A leucine at the end of a helix, with a second leucine just before it, offers a binder both a nonpolar side chain to pack against and backbone for hydrogen bonding. It belongs to the target, an HPt domain-containing protein from Gammaproteobacteria.

Target sequence: MTENNAAAFDKNAFNTLLGSDDASSLSPLFDRALESLTQFVNADNFDYSQLEFDAHKLKTTCTQLGVKRLANVFLSLEHAAAQGDAARCDALIRMLKSEFAQIQDSLRRHSELLMREAKPSS

Starting minibinder, 66 residues: SEAEAVKFLIEILREFLSLEGIDLDEAFGPLRAKIKDGNKFRRSVLKSLSKEKRKKFYKYLEKKIA

The two are predicted to dock like this:
């Protein structure tokens, strides 16, 4: 795991964490995690009463996906939400959108790769 | 952090095993004593399950990641 040109995305982290090389089990998990992250980051509206909980959950999701930079921003968002700092939450959400946009294609390509590896022969 | 992610996965595993009638701490206490690393322990527990039960676990985990 030396260099993969995507310092923001460690493509091996998910498999290393879960310990399964069974692509049929991993592909749906990766896709579901990516979908959850995508839905949150691309949402038009945010439920600020749930924001601390959502940020905590998505921090864990990002760690599982191998996107440490996003996980760190979610950690900051969790803290800002706990403090009721709406302006900081808004700034951090904008940062999440910008950071996610930079790695979204890499994550999607990896999800597609796992799906292809999960298909039975033929 | 990785430690928090492993803790989450172990708690999901505990929940799943409970639904299957298995108490993780009781059934796997000796294994836990041998394997100190939480993620290695979790993976070892999964490997000790039948292939069918492991597939059920991953389907259960899929619902929990949402």

All structures and outcomes here come from prediction, and none rests on a measured affinity.

In the starting model, binder residues Ala5 and Leu9 of helix 1 and Asn39, Arg42 and Arg43 of helix 3 gather around target Thr16, Leu17 and Leu18. Binder helix 4 lies against target Leu29, and binder Glu4 forms a salt bridge with target Lys59. Every mutation is in the binder, and each variant is compared with the parent sequence, the best design up to that point.

## Variant 1: positions 4 and 9

Changing Glu4 to Arg and Leu9 to Phe gives a variant that scores below the parent sequence, and it is discarded. No reliable complex is predicted. Arginine would bring a positive charge toward target Lys59, while phenylalanine may crowd target Leu17 and Leu18. Either helix 1 mutation could be responsible.

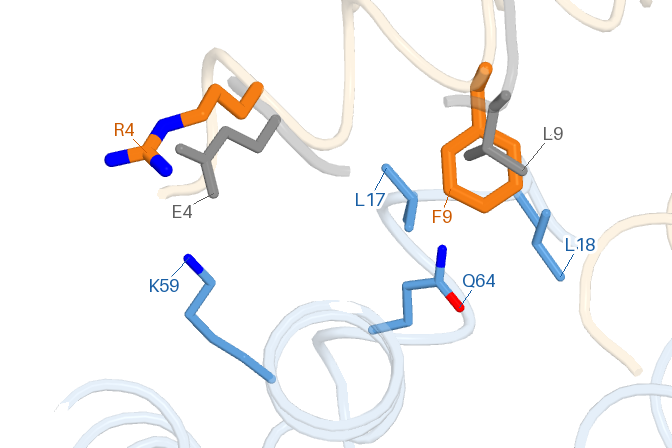
Glu4 to Arg and Leu9 to Phe, with old side chains gray, new ones orange, and target Leu17, Leu18, Lys59 and Gln64 blue. Throughout, dashed lines are the polar contacts of just the one model drawn; only those that persist from model to model count as bonds in the text.

## Variant 2: positions 24 and 42

Leu24 to Phe with Arg42 to Tyr leaves the modelled interface about as good as before, so the parent sequence stands. Position 24, in helix 2, has no consistent target contact. Tyr42 keeps the arginine's packing and backbone hydrogen bond with target Leu18 but loses its bond to Leu17. Elsewhere gains and losses appear to cancel: binder Tyr58 acquires a hydrogen bond, for example, while Asn39 loses one.

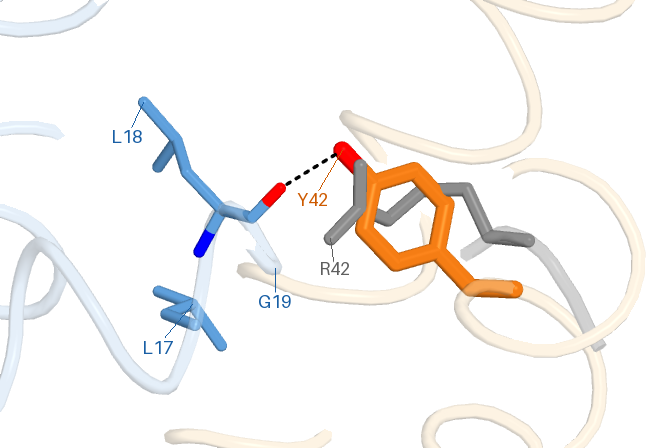
Arg42 to Tyr beside target Leu17, Leu18 and Gly19.

## Variant 3: positions 26, 39 and 42

With Glu26 to Lys, Asn39 to His and Arg42 to Tyr, the modelled interface improves, and all three enter the parent sequence. Where Asn39 reaches only target Leu17, His39 lies against both Thr16 and Leu17 and hydrogen bonds to their backbone. Binder Tyr42 and Tyr58 both bond to the backbone of target Leu18, and position 26 stays out of steady contact. The histidine's wider reach is a plausible cause, although it is not tested alone.

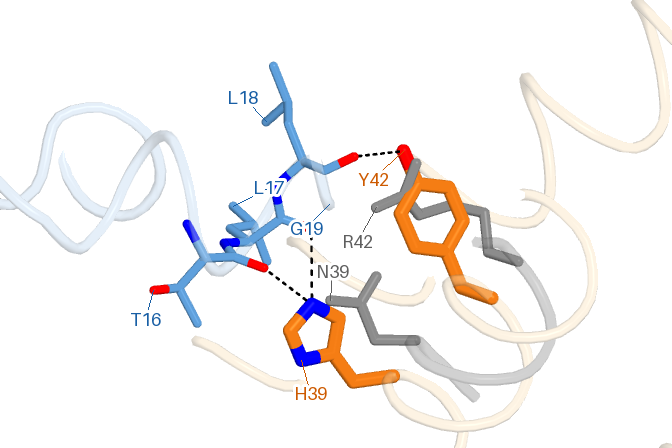
Asn39 to His and Arg42 to Tyr along target Thr16 through Gly19.

## Variant 4: position 58

Tyr58 to Gln is strongly disfavored by the calculation and is dropped. From helix 4, the tyrosine hydrogen bonds to the backbone of target Leu18 and Gly19 and touches Leu18, Ser20, Ser25 and Leu29. With glutamine, the binder cannot be placed with confidence. An amide can form hydrogen bonds, but it probably lacks the reach and broad surface of the ring.

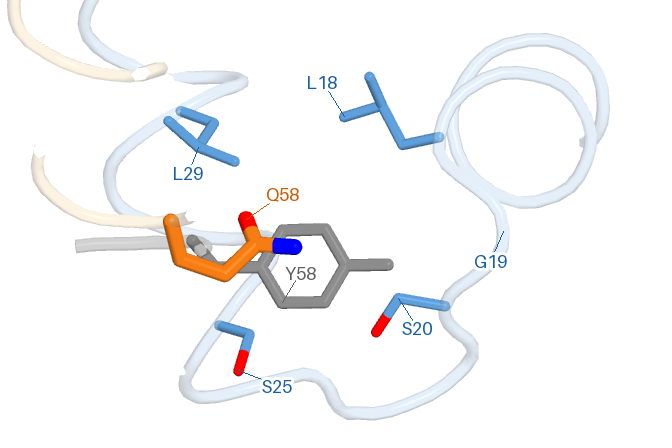
Tyr58 to Gln among target Leu18, Gly19, Ser20, Ser25 and Leu29.

## Variant 5: positions 6, 39 and 43

The combination of Val6 to Ile, His39 to Ile and Arg43 to Asn scores far below the parent sequence and is rejected. Its binding geometry is uncertain. In the parent, Val6 only grazes target Leu17, and Arg43 rests on target Gly19. Isoleucine cannot reproduce the side-chain hydrogen bonding of His39, a likely cost that cannot be separated from the other mutations.

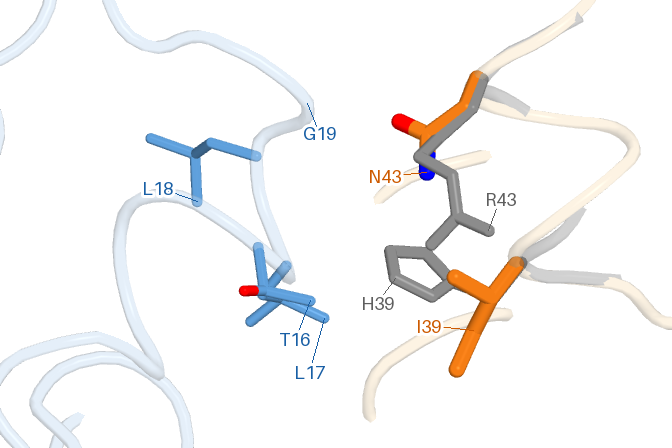
His39 to Ile and Arg43 to Asn, laid onto the parent's pose near target Thr16 through Gly19.

## Variant 6: positions 4 and 39

Together, Glu4 to Val and His39 to Asn are expected to reduce affinity sharply, and neither is kept. No dependable pose emerges. Valine cannot form the salt bridge to target Lys59, and the return to asparagine may give up the histidine's hold on target Thr16, so two parts of the interface are probably weakened at once.

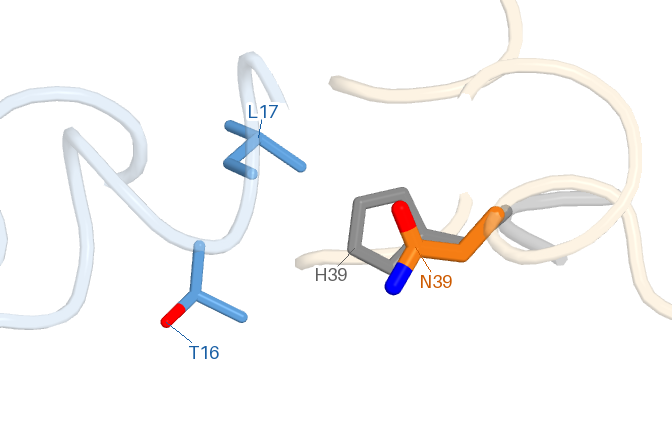
His39 to Asn next to target Thr16 and Leu17.

## Variant 7: positions 9, 39 and 58

The modelled interface deteriorates severely with Leu9 to Glu, His39 to Gly and Tyr58 to Leu, leaving the parent sequence in place. The prediction settles on no clear complex. All three original residues contact target Leu17 or Leu18. Placing a charge against these leucines, deleting the imidazole and removing the phenol could each do harm.

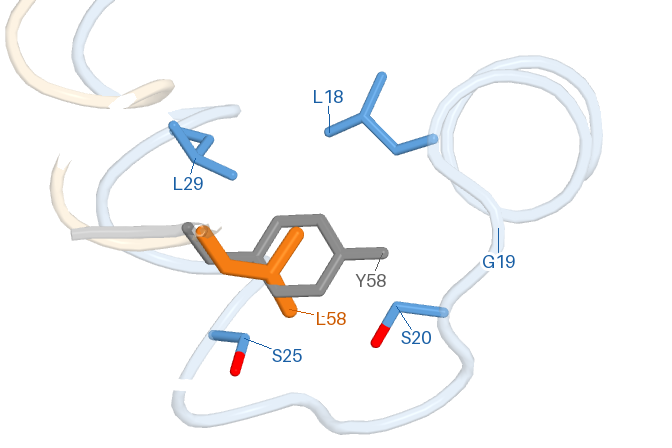
Tyr58 to Leu, superimposed on the parent's pose by target Leu18, Gly19, Ser20, Ser25 and Leu29.

## Variant 8: positions 9 and 23

Leu9 to Arg, paired with Asp23 to Asn, scores far below the parent sequence and is set aside. The variant has no trustworthy docked structure. Asp23 lies in a loop without a regular target partner, so suspicion falls on position 9, where a charged group would replace nonpolar packing against target Leu17 and Leu18.

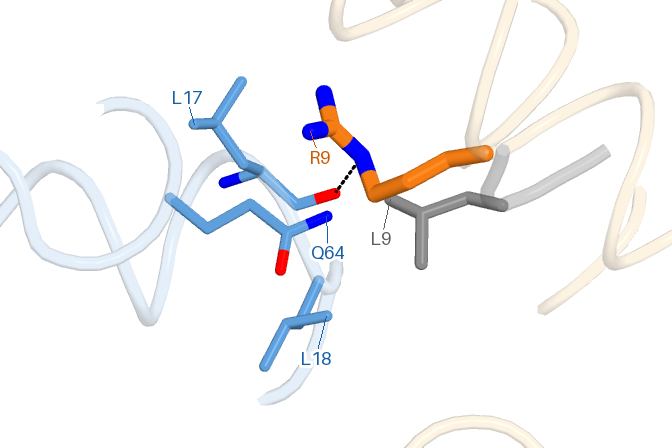
Leu9 to Arg near target Leu17, Leu18 and Gln64.

## Variant 9: positions 6, 39 and 62

The calculation heavily disfavors Val6 to Leu, His39 to Val and Glu62 to Trp, and none is retained. Again the binder's placement is unresolved. Valine has no polar side chain to offer the backbone of target Thr16 and Leu17. Tryptophan may be too bulky where Glu62, in helix 4, meets target Pro28 and Leu29, but the individual effects are unknown.

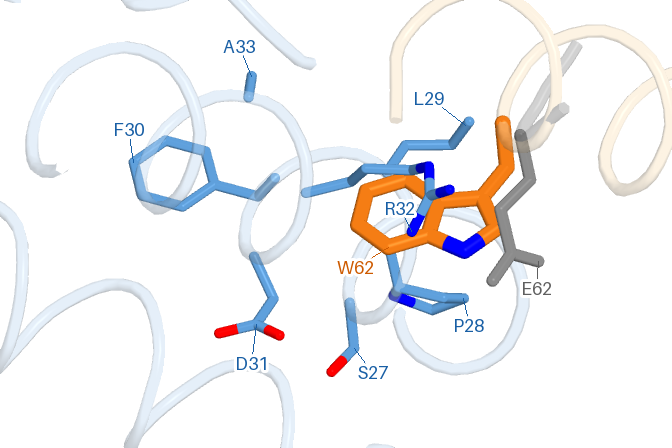
Glu62 to Trp, overlaid on the parent's pose beside target Pro28, Leu29 and Arg32.

## Variant 10: position 40

Lys40 to Glu scores about level with the parent sequence and is not adopted. Although it adjoins binder His39 in helix 3, neither side chain makes lasting contact with the target, which probably explains why a charge reversal is tolerated.

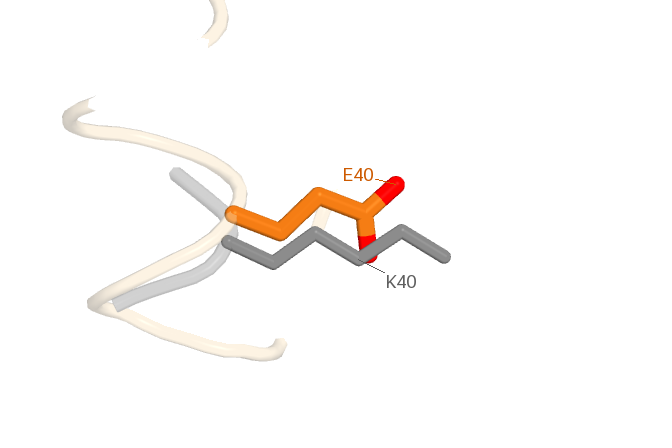
Lys40 to Glu, with no target residue close enough to be drawn.

## Variant 11: positions 1, 42 and 55

Ser1 to Thr, Tyr42 to Trp and Lys55 to Gln are jointly expected to reduce affinity greatly, so the parent sequence is unchanged. No convincing pose is found. In the parent, Ser1 only brushes target Lys59 and Thr63, and Lys55 has no steady partner. The likeliest explanation is that the larger indole cannot match the fit and hydrogen bond of Tyr42 at target Leu18.

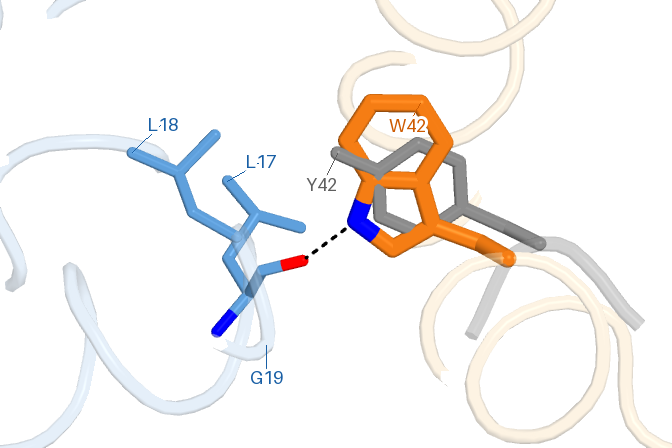
Tyr42 to Trp beside target Leu17, Leu18 and Gly19.

## Variant 12: positions 24 and 43

The variant carrying Leu24 to Phe and Arg43 to Asn scores above the parent sequence and replaces it. Phe24 makes no consistent target contact, and Asn43 touches target Gly19 more lightly than the arginine does. The contacts do not explain the gain, and neither mutation can be credited alone.

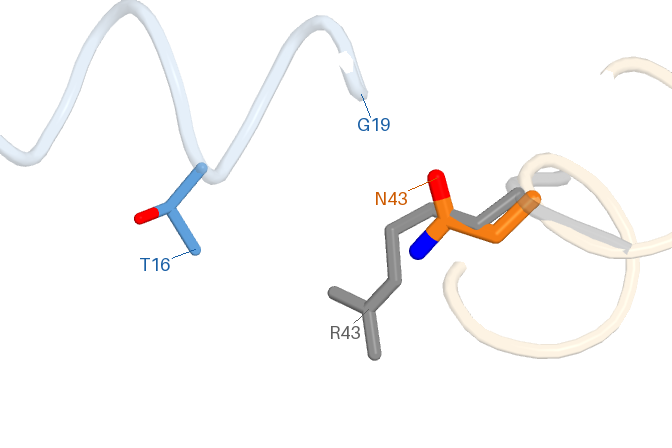
Arg43 to Asn near target Thr16 and Gly19.

## Variant 13: positions 61, 62 and 66

With Leu61 to Ile, Glu62 to Met and Ala66 to Gln, the modelled interface deteriorates greatly, and the variant is dropped. Leu61, in helix 4, spans target Leu18 and Leu29, whereas isoleucine reaches only Leu29. Met62 keeps the glutamate's packing partners, and the terminal Gln66 trades packing on target Arg32 for a faint contact with Lys57. Either loss could contribute.

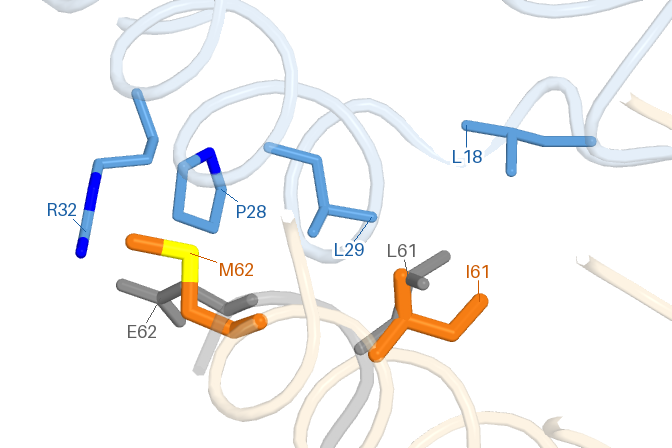
Leu61 to Ile and Glu62 to Met facing target Leu18, Pro28, Leu29 and Arg32.

## Variant 14: position 42

Tyr42 to Phe scores far below the parent sequence, so tyrosine stays. The ring still lies against target Leu18, but the hydrogen bond to that residue's backbone disappears. Binder Tyr58 also loses its bond to target Gly19, and binder Leu61 its contact with target Leu18. Because only a hydroxyl is removed, this group appears to help seat the neighboring interface as well.

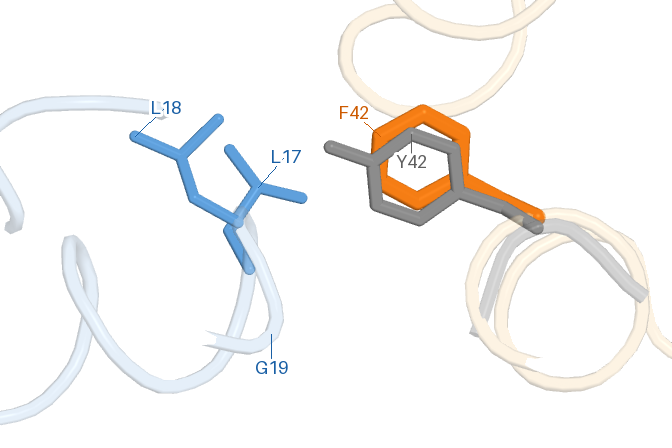
Tyr42 to Phe alongside target Leu17, Leu18 and Gly19.

## Variant 15: position 66

Ala66 to Gly is expected to enhance affinity and joins the parent sequence. The alanine rests on target Arg32, while glycine only skims target Ala33, Ser36, Lys57 and Thr61. A smaller, more flexible terminus may settle more easily, though such light contacts do not establish the cause.

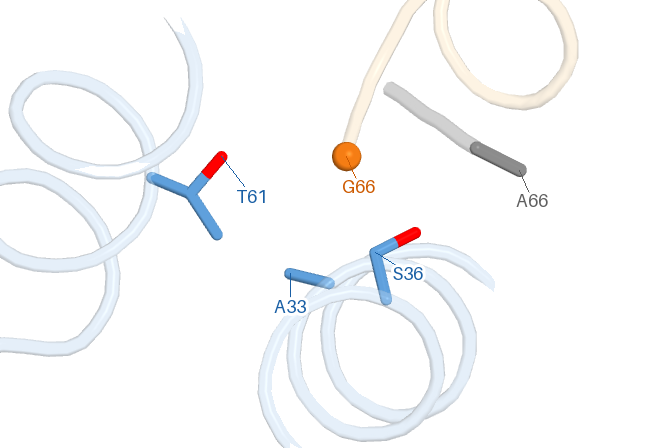
Ala66 to Gly near target Ala33, Ser36 and Thr61, with the old binder laid onto the new pose.

## Variant 16: position 2

Glu2 to Gln is essentially neutral in the calculation and is not carried forward. Both side chains only graze target Thr63 from the start of helix 1, suggesting that charge matters little at this edge.

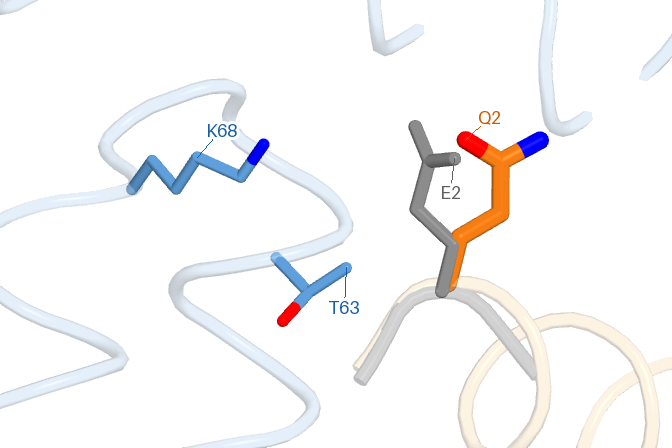
Glu2 to Gln with target Thr63 and Lys68.

## Variant 17: positions 2 and 43

When Glu2 to Gln is combined with Asn43 to His, the result scores below the parent sequence and is rejected. The first mutation is neutral alone, which implicates the histidine. Yet His43 adds a hydrogen bond to the backbone of target Thr16 and sits more firmly on Gly19, so the contacts leave the decline unexplained.

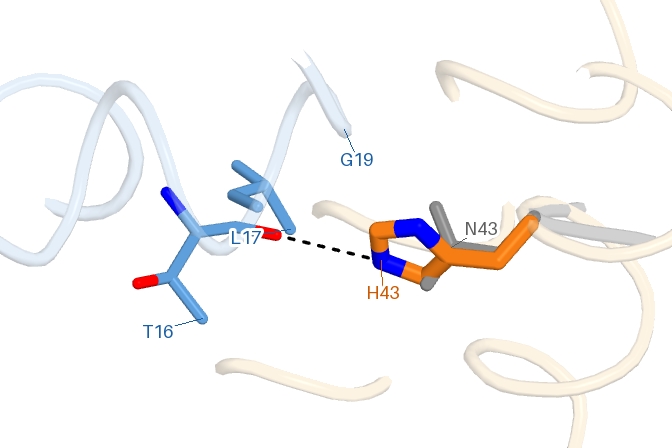
Asn43 to His beside target Thr16, Leu17 and Gly19.

## Variant 18: position 4

Glu4 to Lys is expected to reduce affinity, and the glutamate is retained. The salt bridge with target Lys59 gives way to two positive charges close together. Loss of that attraction also fits the poorer outcomes of the variants containing Arg4 or Val4.

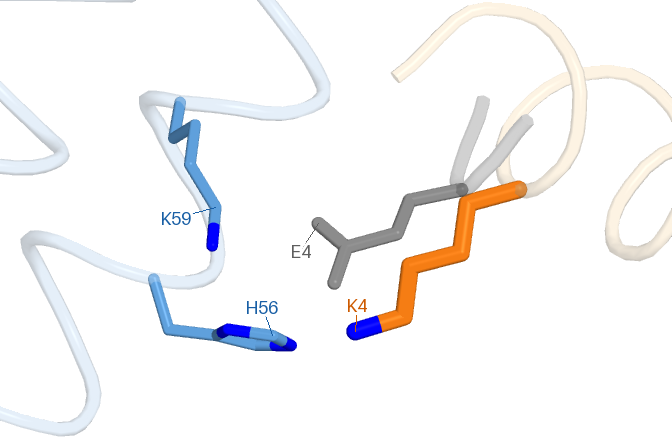
Glu4 to Lys opposite target His56 and Lys59.

## The resulting design

The best design overall is variant 15: SEAEAVKFLIEILREFLSLEGIDFDKAFGPLRAKIKDGHKFYNSVLKSLSKEKRKKFYKYLEKKIG

It carries Leu24 to Phe, Glu26 to Lys, Asn39 to His, Arg42 to Tyr, Arg43 to Asn and Ala66 to Gly. It scores far above the starting design, and its interface is predicted with confidence.

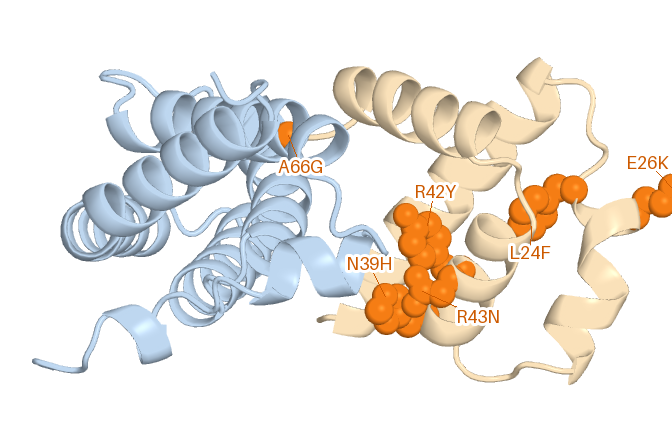
The final complex, with the target pale blue, the binder pale orange and side chains that differ from the start as orange spheres.

The predictions favor a binder that surrounds target Thr16 through Gly19 with rings able both to pack and to hydrogen bond to the backbone: histidine at binder position 39 and tyrosines at 42 and 58. Single mutations support both tyrosines, whereas the case for histidine rests on combined ones. Similar combined evidence favors leucine at 9, against target Leu17 and Leu18, and at 61, bridging target Leu18 and Leu29. Binder Glu62 and Ile65 extend the packing around target Leu29. Glutamate is preferred at position 4, opposite target Lys59, and glycine at 66.

The calculation disfavors a positive charge at position 4, loss of the hydroxyl at 42 and loss of the phenol at 58. Variants with charged or aromatic residues at 9, aliphatic residues or glycine at 39, tryptophan at 42 or histidine at 43 also score lower, although each carries other mutations.